# Side-chain swaps in a nanobody against HesB

The target was the Fe-S cluster assembly protein HesB from Amycolatopsis, or possibly one domain of it. The site lay mainly on its β-strands, with a hydrophobic patch beside a polar, charged one.

Target sequence: MFTITESAAEAINQLTAAQDVQVRGGLRMTLSGLPEDGAALSVEITSHPAPGDDVVDAAGTQVFLARETRVRLADKILDARKDVNGHFTFLVANPQ

Starting nanobody: QVQLVESGGGLVQAGGSLRLSCAASGFTFSISIMAWYRQAPGKEREWVAAIDTSDGSTRYADSVKGRFTISRDNAKNTVYLQMNSLKPEDTAVYYCNVRVKVGPNIYFEYWGQGTQVTVSA

In silico complex, binder last:
Amino acid sequence: MFTITESAAEAINQLTAAQDVQVRGGLRMTLSGLPEDGAALSVEITSHPAPGDDVVDAAGTQVFLARETRVRLADKILDARKDVNGHFTFLVANPQ
Amino acid sequence: QVQLVESGGGLVQAGGSLRLSCAASGFTFSISIMAWYRQAPGKEREWVAAIDTSDGSTRYADSVKGRFTISRDNAKNTVYLQMNSLKPEDTAVYYCNVRVKVGPNIYFEYWGQGTQVTVSA
Repeated sequence: MFTITESAAEAINQLTAAQDVQVRGGLRMTLSGLPEDGAALSVEITSHPAPGDDVVDAAGTQVFLARETRVRLADKILDARKDVNGHFTFLVANPQ
Repeated sequence: QVQLVESGGGLVQAGGSLRLSCAASGFTFSISIMAWYRQAPGKEREWVAAIDTSDGSTRYADSVKGRFTISRDNAKNTVYLQMNSLKPEDTAVYYCNVRVKVGPNIYFEYWGQGTQVTVSA
């Protein structure tokens, strides 16, 4: 199961509030590139999920996973922190 | 997929030198911040040095200033940590870290597996 930490949920809440989309918006995650060639995660704040997205609710926030991203992130943990410049840094980690 | 591979660790006597390498793939190297961290057994991981690969600017923890130098080779997508005047307290697993800018005020962070550095008295 893909897990979103409290810190990641808070980061998403702050980002969606800053863009005035906090009611229905969330962090949309997509994989770019072909799976066999390797792929990089990309993220954006969106006002709603795209058609075909998986929607993950956690701690009053939403993450939208583009097609196939949920399978490839199965059992991963989305975490975040805020740096000294006020930027949010996300990471995807394996469970302990 | 993002991949970071550290190498160059080993056993060295105090006062000696080692050069660590971190080979990177799966992201745009020139828009990233790469860093070295270290963790001794039973201690918290600590930041050591960082380089902004876009402009080459560097930063160092006070404990290593003047002894360690972080550098890059953009053609090889590799970051180096030259460690001189090594002390037993530098003994740790050294981890490569990258933060890739993926949007305004948004970074994604990745870690390598680490390489052991042991400095004997």

All structures and outcomes here were computed, and none was tested experimentally. Numbering is sequential along each chain, with no antibody scheme.

The binder's CDR3 ran alongside a target strand, its N105, Y107 and E109 making backbone hydrogen bonds to target F88 and F90. Each candidate was made from the best design so far, the parent sequence.

## G26->S + F108->L

Binder G26 grazed target A40, while F108 lay against L41, V43, F90, L91 and V92. Against the parent sequence, the pair was predicted to make a poorer binder. No reliable pose emerged, so neither swap could be singled out.

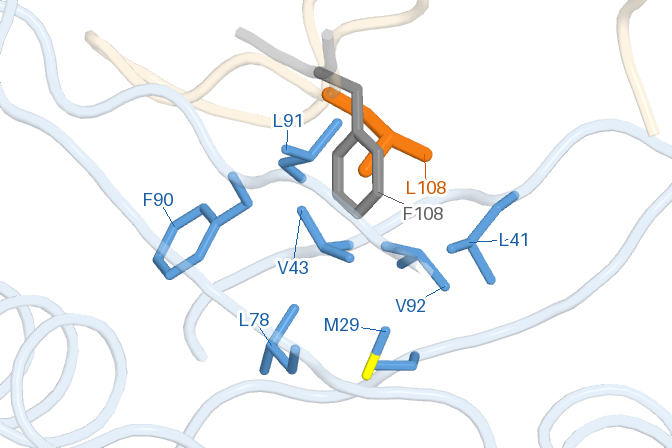
F108->L near target L41, V43 and F90, with the old side chain gray, the new one orange and target residues blue. In every panel, a dashed line is a polar contact in that particular model; the discussion ignores those that don't recur across predictions.

## Y107->H + Y110->T

Binder Y107 rested on target H87 and T89, and Y110 brushed L41. With these swaps present, the modelled hold loosened. The complex was uncertain, but shrinking two aromatic residues may have cost packing.

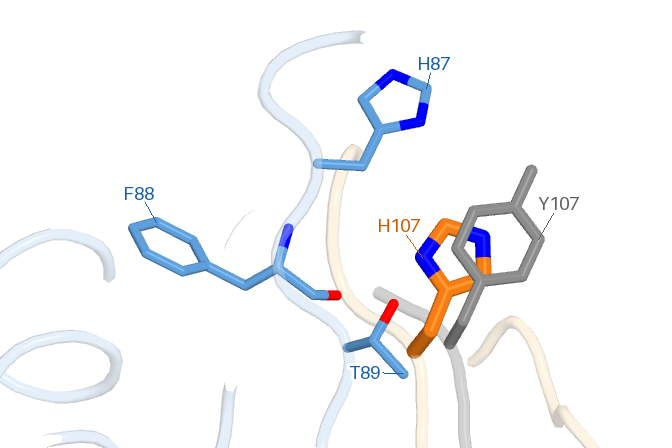
Y107->H beside target H87, F88 and T89.

## R99->P + Y110->A

In CDR3, R99 formed a salt bridge with target D83, touched T89 and sat near R81; Y110 skimmed L41. When the swaps were introduced, predicted binding weakened. No pose was dependable, though proline would remove the salt bridge and might distort the loop's base.

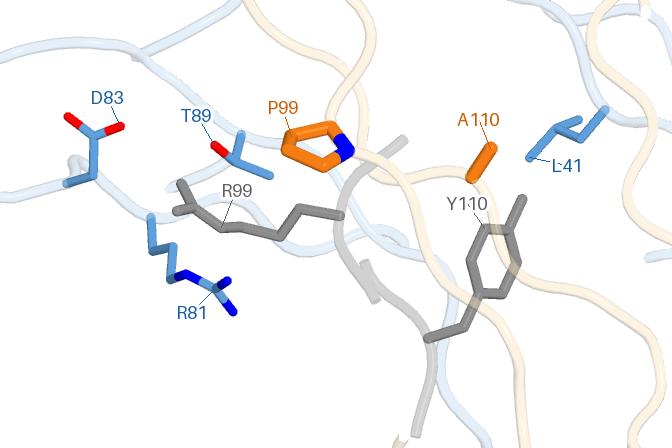
R99->P + Y110->A with target L41, R81, D83 and T89.

## F108->N + E109->W

Binder F108 covered the hydrophobic patch, and E109 paired with target R81. The computed effect was a looser hold, without a settled pose. A polar amide on that patch and the lost negative charge were both plausible costs.

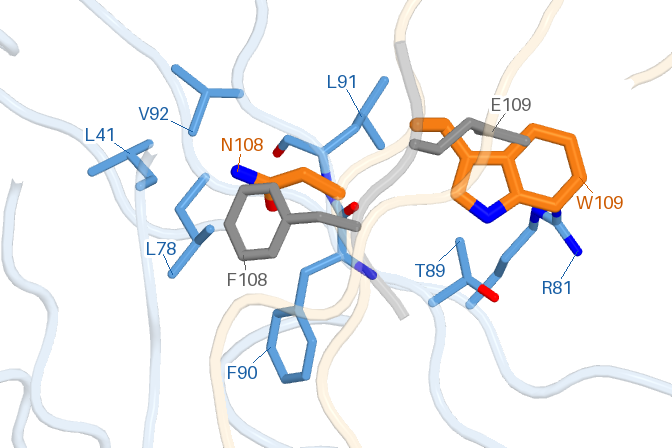
F108->N + E109->W overlaid on the parent's pose, near target L41, R81 and F90.

## S32->V + R99->P

S32 in CDR1 had no steady contact, whereas R99 paired with target D83. With both replaced, predicted binding went down. The binder could not be placed reliably; the recurring proline was a suspect, but had not been tested alone.

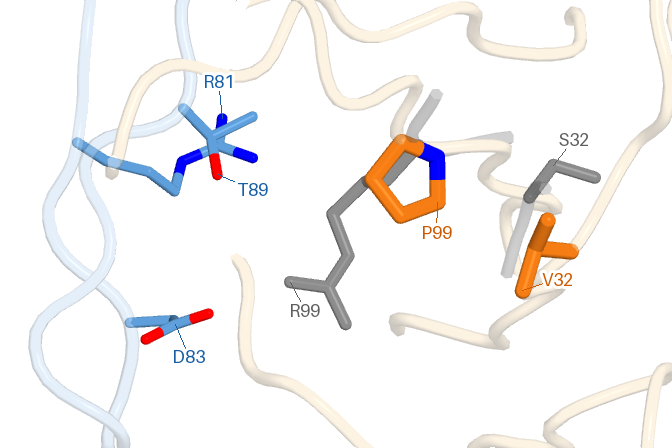
S32->V + R99->P with target R81, D83 and T89.

## S30->R + V102->A

S30 in CDR1 made no lasting contact, and V102 in CDR3 leaned on target V43. This candidate was predicted to bind less well than the parent sequence. There was no trustworthy pose to explain why.

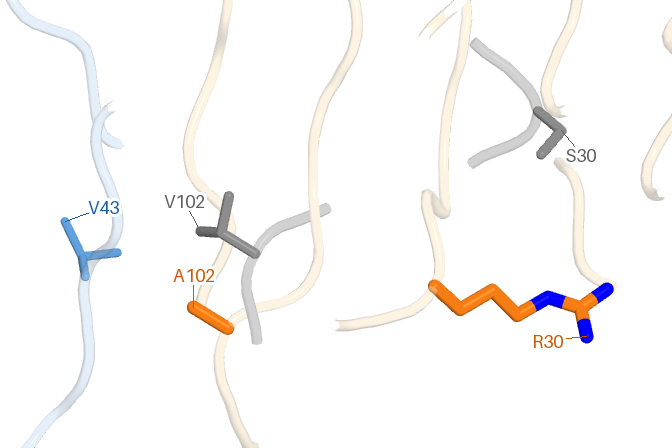
S30->R + V102->A with target V43.

## I106->F + Y107->L

Binder I106 nestled against target L15 and F90, and Y107 against H87 and T89. With this pair in place, the predicted grip slackened. The geometry was unresolved, but both replacements were hydrophobic, suggesting that shape mattered as well.

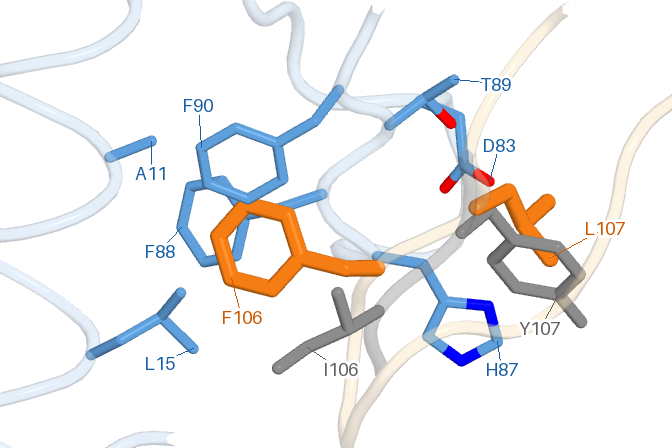
I106->F + Y107->L overlaid on the parent's pose, near target L15, H87, T89 and F90.

## V102->A + G103->S

Binder V102 touched target V43, while neighbouring G103 had no steady partner. Introducing the swaps weakened computed binding. Without a credible pose, the cause stayed open.

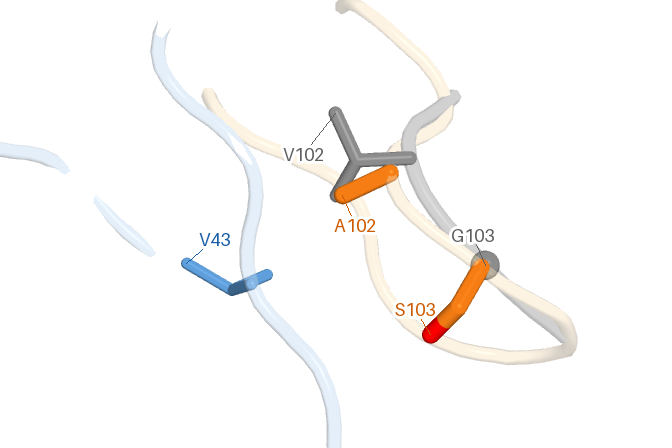
V102->A + G103->S beside target V43.

## N105->I + I106->L + F108->Y + E109->L

Binder N105 hydrogen-bonded to target H87, I106 and F108 shared F90, and E109 paired with R81. The modelled result was a looser hold. New contacts could not be assigned, but aliphatic side chains at 105 and 109 could not keep those polar interactions, which may have contributed.

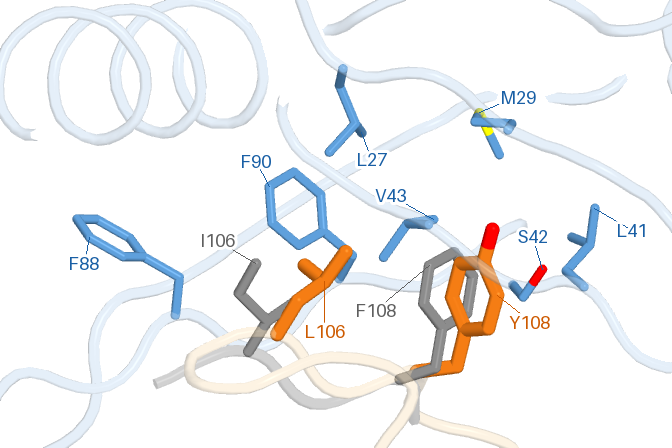
I106->L + F108->Y overlaid on the parent's pose, near target L41, V43 and F90.

## Y107->L + F108->Y

Binder Y107 lay over target H87 and T89, and F108 over the hydrophobic patch. When both were swapped, expected binding fell. No clear pose formed; losing one ring or burying a hydroxyl on the other might have been responsible.

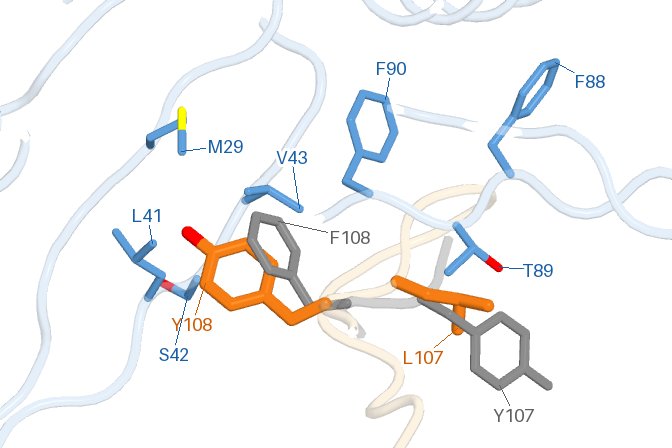
Y107->L + F108->Y overlaid on the parent's pose, near target L41, V43, T89 and F90.

## N105->S + Y107->N + F108->M + E109->Y

These four binder residues lined the target from H87 to V92, with E109 also reaching R81. The candidate was predicted to be a poorer binder and had no reliable pose. It perhaps removed too much side-chain support from the paired strand. The starting nanobody remained the parent sequence.

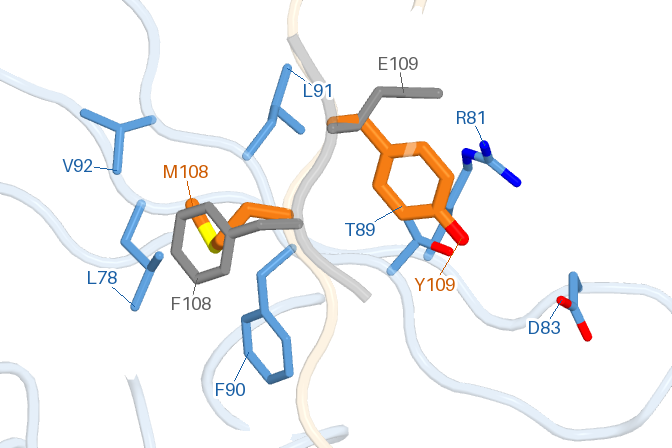
F108->M + E109->Y overlaid on the parent's pose, near target R81, T89 and F90.

## R99->E + F108->L

Binder R99 sat near both the attracting D83 and the repelling R81 of the target; F108 filled the hydrophobic patch. With both swaps present, the predicted hold tightened, and this became the parent sequence.

E99 now formed a salt bridge with target R81, though it lay near the like-charged D83. L108 kept L41, V43 and F90 but gave up L91 and V92. Binder Y37, R59 and E109 gained hydrogen bonds to target R81, N85 and T89 respectively, while N105 lost its contact with H87. Complementing R81 seemed the likeliest benefit, although neither swap was isolated.

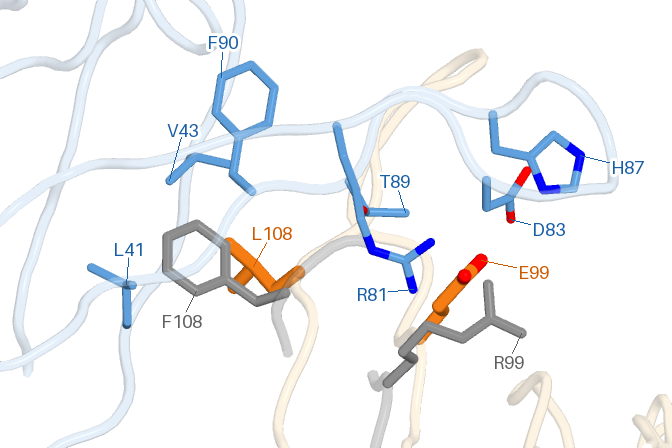
R99->E + F108->L with target L41, V43, R81, D83 and F90.

## V102->T + L108->F

Binder V102 now only grazed target V43, and L108 sat on L41, V43 and F90. When these swaps entered the parent sequence, modelled binding weakened. Yet T102 hydrogen-bonded to the V43 backbone and F108 regained L91 and V92, so the contacts did not explain the loss.

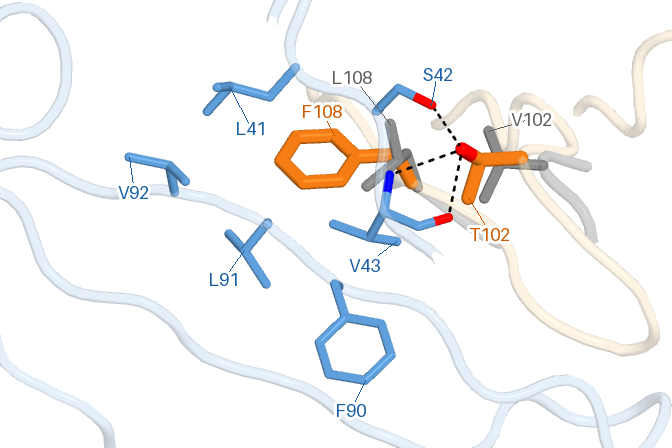
V102->T + L108->F with target V43, F90, L91 and V92.

## E99->P + L108->F

Binder E99 paired with target R81, and L108 occupied the hydrophobic patch. The predicted effect was a far looser hold, with no dependable pose. Both this candidate and the preceding one restored F108, so the larger drop pointed to position 99, perhaps through lost charge, backbone strain or both.

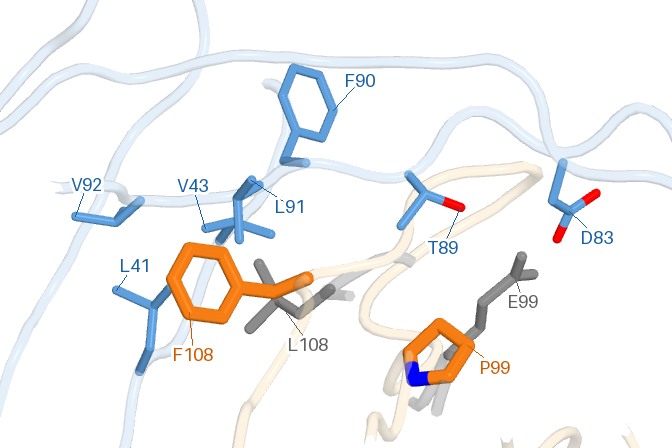
E99->P + L108->F with target L41, V43, D83, T89 and F90.

## S32->V + V102->A

Binder S32 still lacked a steady partner, and V102 just reached target V43. With the swaps applied, predicted binding went up, and both were carried forward. V32 made no stable contact and A102 still only brushed V43, leaving the gain unexplained. Each had appeared in earlier losing candidates, so their effects may have depended on the surrounding sequence.

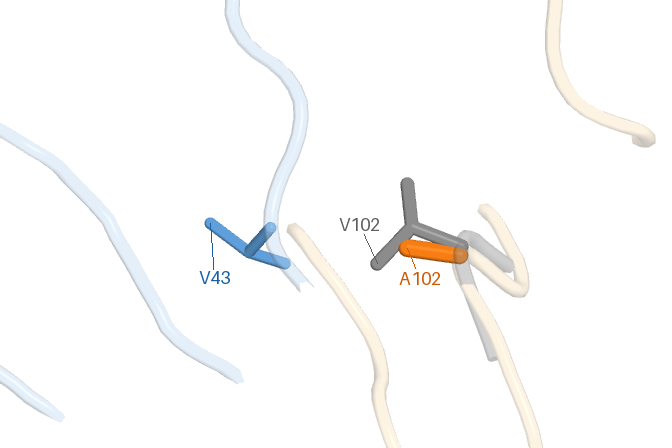
V102->A beside target V43.

## F29->S + R59->K + K101->P + G103->S

F29 in CDR1 rested on target S42, and R59 in CDR2 lightly touched V84 and N85. K101 and G103 in CDR3 had no steady contacts. Against the parent sequence, the combination was predicted to make a better binder, and all four swaps were kept.

S29 let go of target S42, K59 hydrogen-bonded to N85, and S103 hydrogen-bonded to the V43 backbone while touching E44. Target H87 gained packing from binder I33 and a hydrogen bond from E99. P101 had no steady contact but may have stiffened the loop. The new hydrogen bonds plausibly helped, though no single swap could be credited.

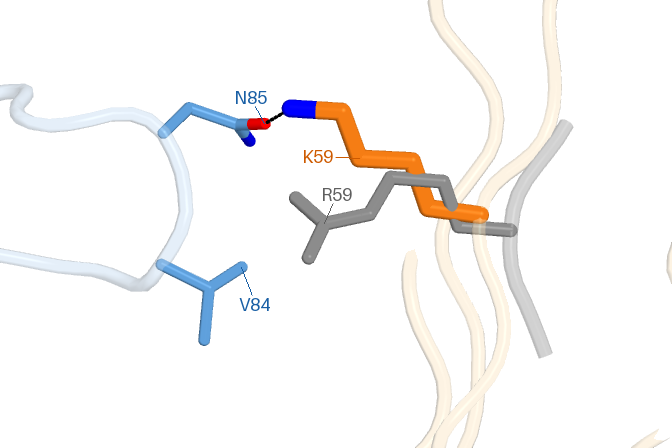
R59->K beside target V84 and N85.

## The resulting design and what HesB wanted

That last candidate was the best overall, with a confidently modelled interface and far better predicted binding than the start. It carried F29->S + S32->V + R59->K + R99->E + K101->P + V102->A + G103->S + F108->L.

Final sequence: QVQLVESGGGLVQAGGSLRLSCAASGFTSSIVIMAWYRQAPGKEREWVAAIDTSDGSTKYADSVKGRFTISRDNAKNTVYLQMNSLKPEDTAVYYCNVEVPASPNIYLEYWGQGTQVTVSA

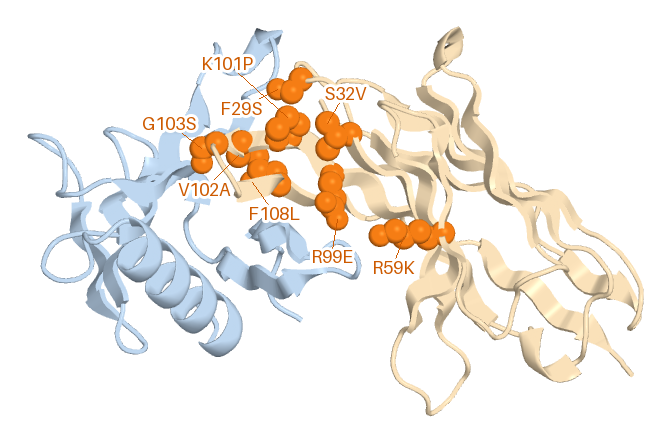
The whole final complex, with the target pale blue, the binder pale orange and side chains that differ from the start as orange spheres.

The predictions favored a CDR3 strand paired with the backbone of target F88 and F90. On one face, the binder's aliphatic I106 and L108 covered target L15, L41, V43, I45 and F90. On the other, aromatic Y107 lay over H87 and T89, and acidic E109 paired with R81. The better designs also had glutamate at 99, although in the final model it bonded to H87 rather than R81. Around this core, polar binder Y37, K59 and S103 supplied hydrogen bonds, while hydrophobic I33 and W47 touched target H87 and V84.

The predictions disfavored every candidate with proline at 99, a polar side chain at 108, or a replacement for I106, Y107 or E109. Those swaps always came with others, so they stood as cautions rather than proven single-residue effects.